The target was a DUF2158 domain-containing protein from Aeromonas.

Target sequence: MQDDICFHPGELVRLRSGGPDMTVNYVRANNEHVDCSWFDSALGPEPFYATFRANTLHLREALPRSRLDEQLQAGQVVRLRSGGPTMTIEYYSRDNGSEQEVSCIWFDESSHKLSSSLFHLHGLVIKDDPQRIEARAPQGVV

Starting minibinder sequence: RLVYQSDRIKIALFEDDGRLRLKAQGKKRVGVVYQPMSSRNSAEVMSEADVEREMERLVAELEAEIAAEEAALQ

Predicted complex (target, then binder):
């Protein structure tokens, strides 16, 4: 399997056998290893991470090229492309190239805990207003 | 910019309001997946020349915290 599956940070993927949507954080080992993150509220308020071999994944949604130029700034409300809580950007660096990491913070109401994590900027989508955040996952849509 | 990356630790350098700051993220193994450490490790850096030294200190701190939390999960 040589031609082929080349994942990029920010893409939405899933195991070929099914499971949750996940966001690609980065790839390594000549595109053979794909580090992914996702949230699952049934299992806890914090994100999960795992690394998968590229050939176990199915691309669900690529990034449009225009999103690679999206400008982020501190204070913006964002969410992972794969879902999860709304988060606030705490720190960003706009001129460090495609290796940009974004520091996000969010409050988990169930644990009363302030959480933070670093995500690749391409794995985030901007939300206009927390009060306009759409409900996630109508049944049957995955 | 990303200044350190391993399977358990990622550290990025940010410039905010004219100040340099390192933000580190550690993750601990929980079963078959990883979850982020609950501690929020950061350091203000006075100049670019100090980045590597401060990054190395954060790595050492996070490695110790991760080992302790993983041991506590047993």
């Amino acid at each position: 399997m040589q031609d082929d599956i080349c994942f990029h940070p920010g893409e939405l993927v899933r195991l070929r056998s099914g499971g949750p949507d996940m966001t690609v954080n980065y790839v390594r080992a000549n595109n053979e290893h794909v580090d992914c993150s996702w949230f699952d509220s049934a299992l806890g308020p914090e994100p999960f991470y795992a690394t998968f071999r590229a050939n176990t994944l199915h691309l669900r949604e690529a990034l449009p090229r225009s999103r690679l130029d999206e400008q982020l700034q501190a204070g913006q409300v964002v969410r992972l492309r794969s879902g999860g809580p709304t988060m606030t950007i705490e720190y960003y660096s706009r001129d460090n190239g495609s290796e940009q990491e974004v520091s996000c913070i969010w409050f988990d109401e169930s644990s009363h805990k302030l959480s933070s994590s670093l995500f690749h900027l391409h794995g985030l989508v901007i939300k206009d207003d927390p009060q306009r955040i759409e409900a996630r996952a109508p049944q049957g849509v995955v | 910019r990303l200044v350190y990356q391993s399977d358990r630790i990622k550290i990025a350098l940010f410039e905010d309001d004219g100040r340099l700051r390192l933000k580190a993220q550690g993750k601990k193994r929980v079963g078959v997946v990883y979850q982020p450490m609950s501690s929020r490790n950061s350091a203000e850096v006075m100049s670019e020349a100090d980045v590597e030294r401060e990054m190395e200190r954060l790595v050492a701190e996070l490695e110790a915290e991760i080992a302790a939390e993983e041991a506590a999960l047993q």

Every structure and outcome described here came from a model's prediction, and none from an experiment.

The first trial made R21E + Q35H in the binder. R21 had hydrogen-bonded to the target's Y91 and lain against it, while Q35 had rested on the target's F48. The predicted effect was negative. No reliable placement emerged for the variant, so the cost could have come from either contact.

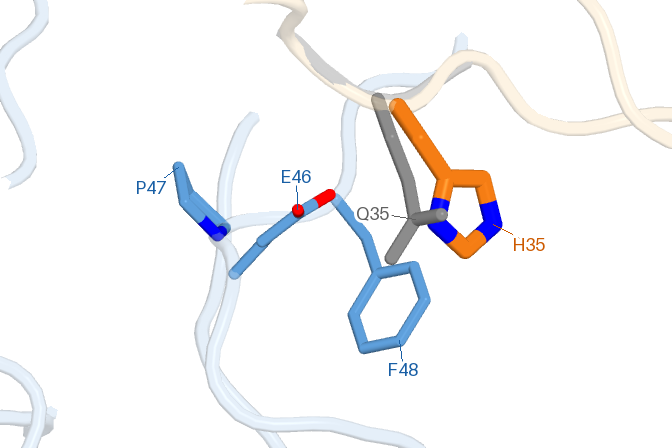
Q35H beside the target's E46, P47 and F48, with the old side chain gray, the new one orange and target residues blue. These views use one predicted model apiece and draw its polar contacts as dashes; the description keeps to bonds found in a majority of the models.

Trial 2 changed one strand with R21Y + K23R + Q25E. R21 and K23 had both leaned on the target's Y91, K23 had formed a salt bridge with its E90, and Q25 had hydrogen-bonded to its Y49, S117 and the L118 backbone. Predicted affinity fell sharply. The binding geometry became uncertain, perhaps because this polar network depended on side chains of particular reach and charge.

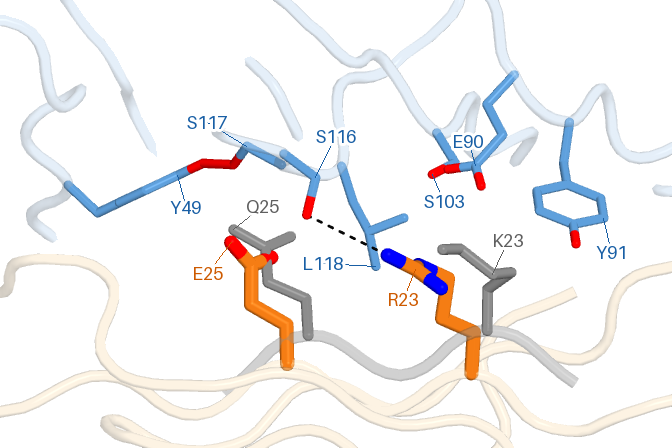
K23R and Q25E with the target's Y49, E90, Y91, S103, S116, S117 and L118.

Trial 3 tried L2M + E15A + Q35H. On the target, L2 had touched E101, E15 had grazed Y92, and Q35 had met F48. The calculation strongly disfavored the combination and could not place it with confidence. Q35H had now appeared in two setbacks, though never alone.

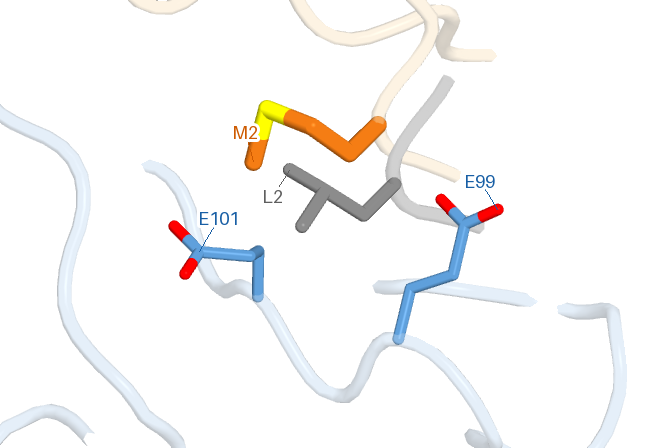
L2M near the target's E99 and E101.

In trial 4 came L13D + Y34A. L13 had only brushed the target's S93, whereas Y34 had paired backbone to backbone with the target's Y49 and packed against it. This scored far below the incumbent, the best design so far, and yielded no dependable complex. Alanine keeps the backbone groups but gives up the ring, and aspartate is a poor strand former, so either could have unsettled the sheet.

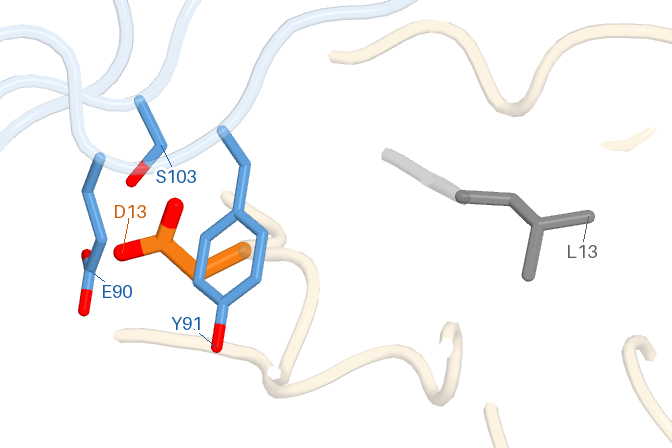
L13D laid onto the earlier pose, with the target's E90, Y91 and S103.

Trial 5 combined L13Q + Y34M + Q35R + P36L. Besides the lightly engaged L13, it replaced consecutive residues that had lain along the target's E46 to Y49. The result was computed to be highly unfavorable. With the binder's position unresolved, disruption of that paired edge was only a plausible explanation.

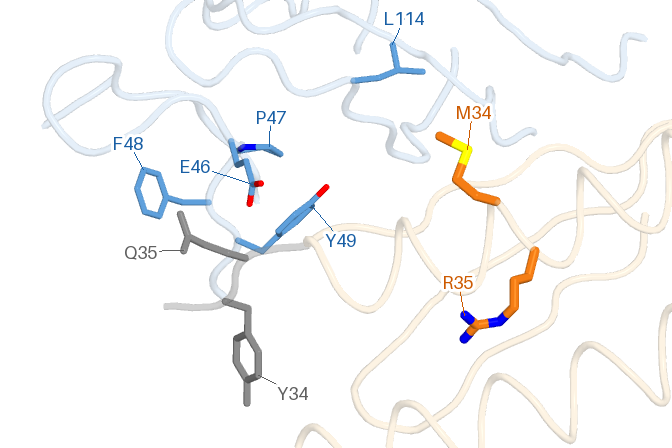
Y34M and Q35R laid onto the earlier pose, with the target's E46, P47, F48, Y49 and L114.

Trial 6 introduced S6H + F14G + K23G + V33T. S6 had skimmed the target's Y26. F14 had nestled among the target's Y91, Y92, E101, S103 and L118, K23 had paired with its E90, and V33 had touched its W38 and F48. The predicted effect was strongly negative, and no convincing arrangement remained. Glycines remove packing and loosen strands, which probably contributed.

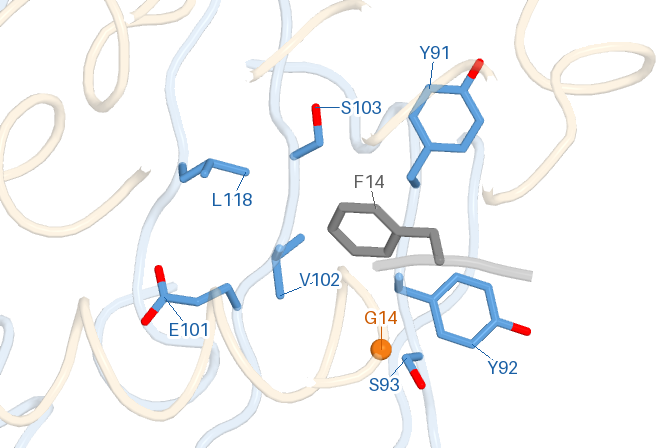
F14G laid onto the earlier pose, among the target's Y91, Y92, S93, E101, V102, S103 and L118.

For trial 7 the mutations were R21H + V33R + S38P. R21 had engaged the target's Y91, V33 its W38 and F48, and S38, faintly, its K113. Predicted affinity dropped steeply. The model settled on no clear complex. A long charged residue may have fitted the aromatic patch poorly, and proline removes a backbone hydrogen-bond donor from a strand.

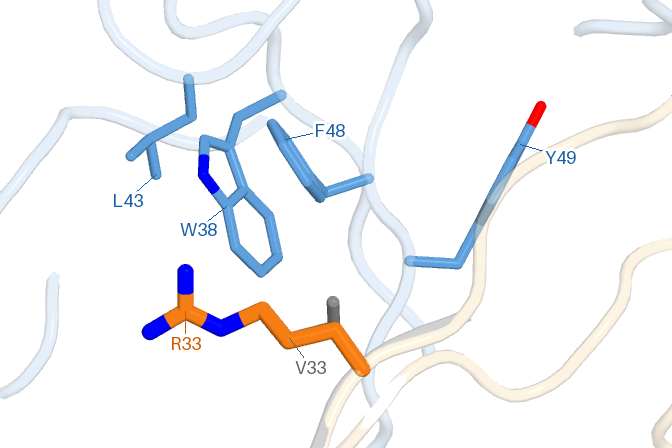
V33R laid onto the earlier pose, with the target's W38, L43, F48 and Y49.

Trial 8 paired Q5Y + D17N. Q5 had rested against the target's Y26, and the loop residue D17 had made no lasting contact. The calculation favored the pair, which became the incumbent. Y5 kept the contact with Y26 and reached the target's D35, packing and hydrogen-bonding there. A ring tipped with a hydroxyl suits such a mixed aromatic and acidic surface, making it the likelier contributor, although N17 was not tested separately.

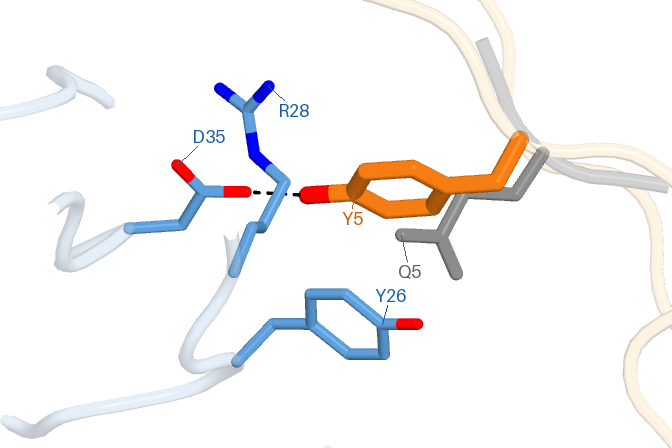
Q5Y with the target's Y26, R28 and D35.

Trial 9 was P36Q alone. The proline had sat against the target's E46, P47 and Y49. Predicted affinity rose, and the mutation was kept. Q36 paired its backbone with the target's P47 and hydrogen-bonded to its E46, S117 and the S116 backbone. Nearby, the binder's V33 gained the target's A50, although Q25 lost its packing on the target's L118. Glutamine has the backbone NH that proline lacks, so it probably extended the strand pairing while its side-chain amide reached the polar neighbors.

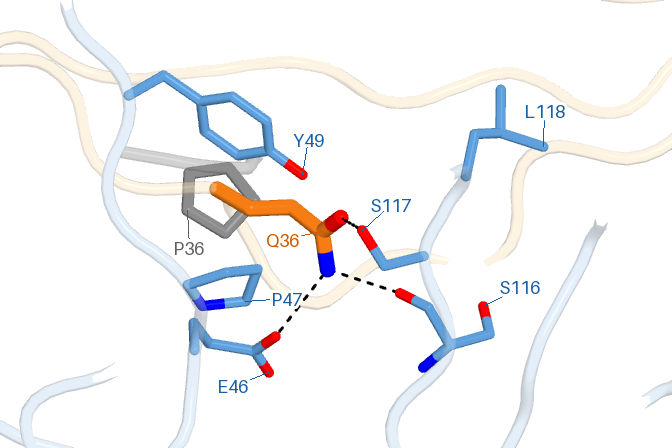
P36Q with the target's E46, P47, Y49, S116, S117 and L118.

Trial 10 brought L2F + A12L + Q25K + Y34A. On the target, L2 had been touching Y26 and E99, A12 had touched E101 and L118, Q25 had bonded to Y49 and S117, and Y34 had paired with Y49. The variant scored well below the incumbent by a wide margin and could not be positioned reliably. Crowding at position 12, lost hydrogen bonds and the missing tyrosine ring were all possible causes.

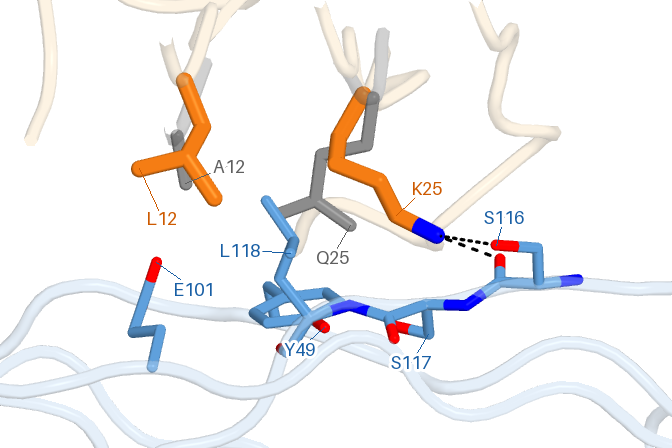
Q25K and A12L with the target's Y49, E101, S116, S117 and L118.

Next, trial 11 made L2Y + F14Y + Q25R. L2 and Q25 had the contacts just described, and F14 had filled the site lined by the target's Y91, Y92, E101, V102, S103 and L118. The calculation disfavored this heavily. The binder shifted: Y2 bonded to the target's E101 and R25 to its S103 and S116, but Y14 retained only Y91, and the binder's Y5 left the target's Y26 and R28. The new hydrogen bonds apparently did not repay the lost packing.

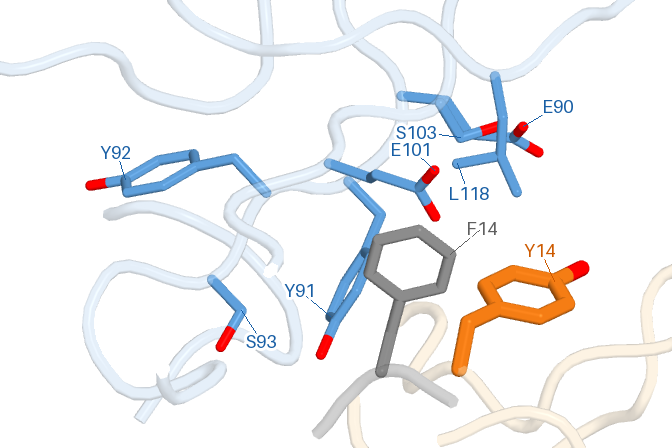
F14Y with the target's E90, Y91, Y92, S93, E101, S103 and L118.

Trial 12 tested S6T + E15K + K27F. Neither S6 nor E15 had held a persistent contact, and K27 had lain on the target's Y49. The change was computed to be favorable, and all three mutations went forward. K15 made backbone hydrogen bonds with the target's S93, R94 and D95, F27 stayed on Y49, and T6 just grazed it. The binder's K10 traded its salt bridge with the target's E101 for one with D35. Reversing a negative charge near the acidic D95 loop may have let the backbones meet, though the three mutations were not separated.

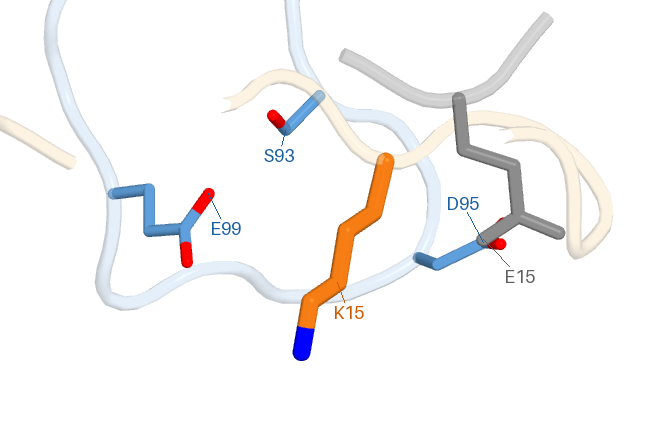
E15K near the target's S93, D95 and E99.

Trial 13 applied K15F + R21I + V33I. K15 had held the target's S93 to D95 loop, R21 had leaned on its Y91, and V33 had touched its W38, F48 and A50. Predicted affinity fell. Both isoleucines preserved their predecessors' partners, but F15 lost the backbone bonds and merely brushed the target's Y92 and S93. That release of the loop seemed the likeliest cause.

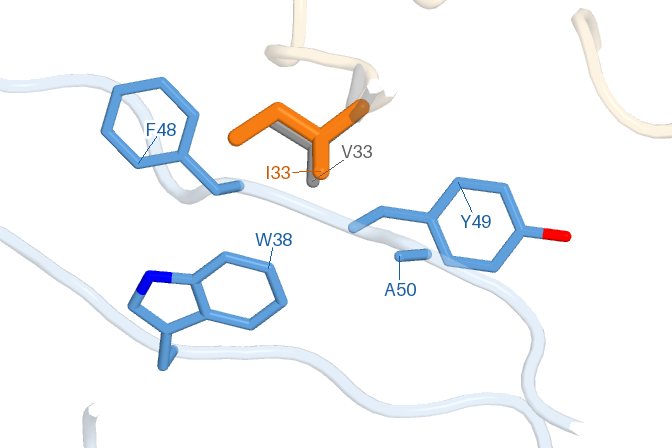
V33I with the target's W38, F48, Y49 and A50.

In trial 14, S42A + D50E altered a strand residue and a helix residue, neither in regular contact with the target. The pair scored below the incumbent. The replacements stayed clear of the target too, so the contacts offered no explanation.

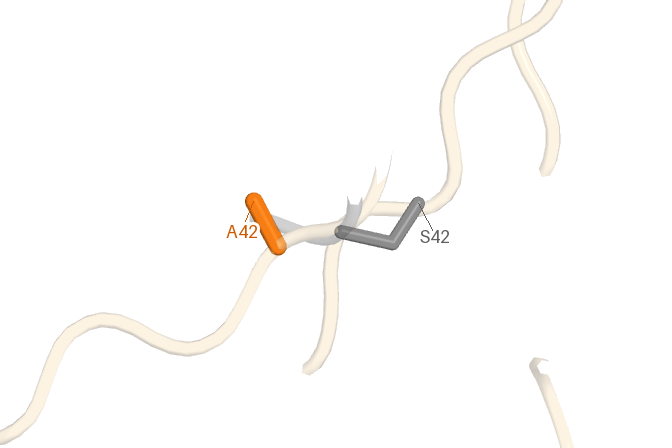
S42A, with no target residue close enough to be drawn.

Trial 15 joined L20K + S39V + S42A + A67D. Only S39 had steadily engaged the target, hydrogen-bonding to the side chain and backbone of its S116. The predicted effect was positive, and this became the incumbent. V39 packed on S116 instead, while the other three remained off the interface. Valine's preference for strands may have helped, but the contacts did not settle it. S42A had now accompanied both a loss and a gain.

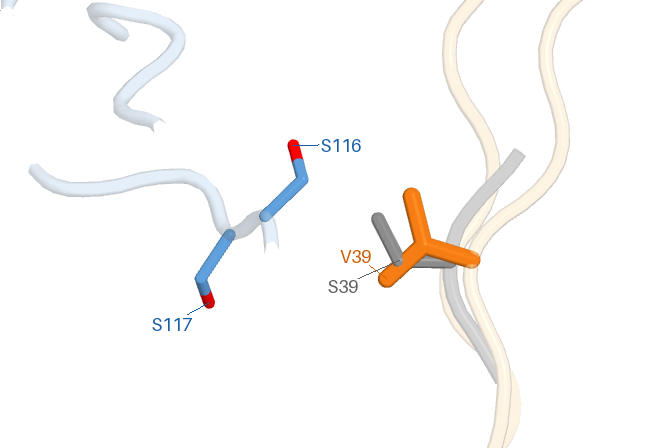
S39V beside the target's S116 and S117.

Trial 16 made R8M + F14N. R8 had scarcely reached the target's Y49, while F14 had covered its Y91, Y92, E101, V102 and L118. This was computed to be very unfavorable, with no trustworthy placement. A small polar amide probably could not replace the phenyl ring, in line with the setbacks involving glycine and tyrosine there.

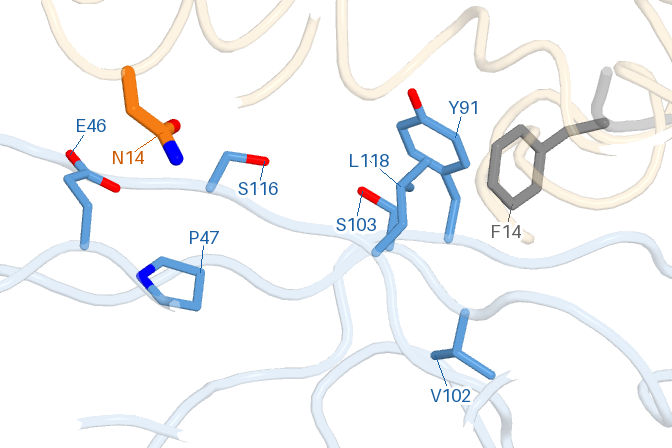
F14N laid onto the earlier pose, with the target's E46, P47, Y91, V102, S103, S116 and L118.

Trial 17 tried M46E + D50E + I66V, at loop and helix positions of the binder that had no sustained target contact. Predicted affinity plunged. The complex became ill-defined, which the interface contacts could not explain. An effect on the binder's own fold was conceivable.

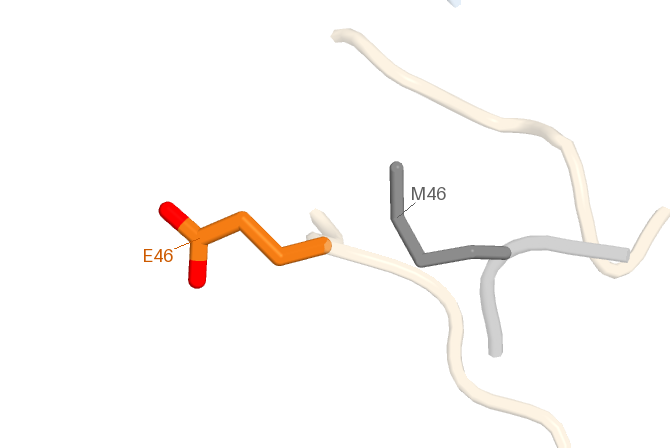
M46E laid onto the earlier pose, with no target residue close enough to be drawn.

Trial 18 was V32G, at a loop residue with no steady partner on the target. Predicted affinity was essentially unchanged, and the incumbent stayed. G32 also made no lasting contact, and the binder's V30 lost its packing on the target's F48 at little apparent cost.

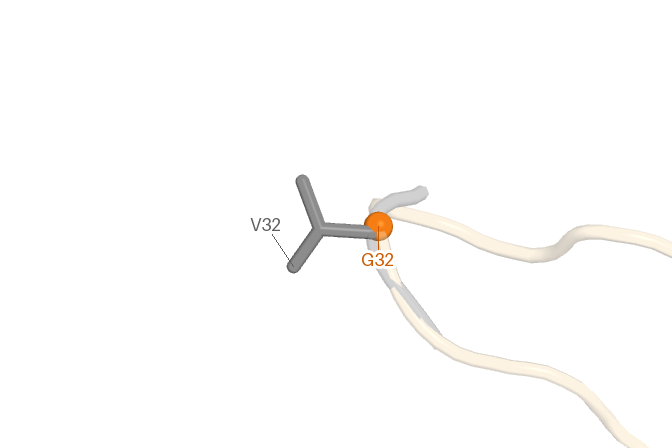
V32G, with no target residue close enough to be drawn.

The best design overall was therefore that of trial 15, carrying Q5Y + S6T + E15K + D17N + L20K + K27F + P36Q + S39V + S42A + A67D. The calculation favored it far above the start and modelled its interface with confidence.

Final sequence: RLVYYTDRIKIALFKDNGRKRLKAQGFKRVGVVYQQMSVRNAAEVMSEADVEREMERLVAELEAEIDAEEAALQ

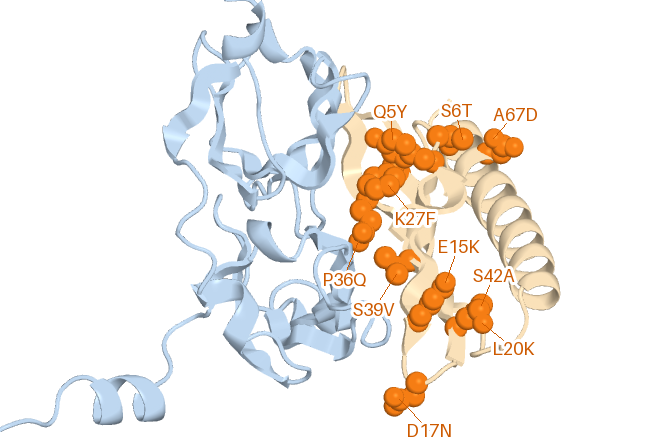
The whole final complex, with the target pale blue, the binder pale orange and side chains that differ from the start as orange spheres.

What, then, did the predictions favor against this target? They favored a sheet that made backbone hydrogen bonds in two places: through binder positions 34 and 36 to the target's Y49 and P47, and through position 15 to its S93 to D95 loop. Glutamine in place of proline at 36 was the only gain traced to a single mutation. Lysine at 15 accompanied the loop pairing, which was absent with glutamate or phenylalanine.

For packing, the preferred binder had phenylalanine at 14 between the target's Y91 and L118, valine at 33 on its W38 and F48, and aromatic rings at 27 and 34 on its Y49. For polar contacts, it had tyrosine at 5 reaching the target's R28 and D35, lysine at 23 for its E90, glutamine at 25 for its S117, and glutamine at 35 along its L43 to F48 stretch, with arginine at 21 resting on its Y91.

The predictions argued against proline at 36 and, less directly because those mutations came in groups, against replacing the binder's F14, Q25, Y34 or Q35, or putting a charged or polar residue at 33. Even mutations away from the interface could not be assumed harmless.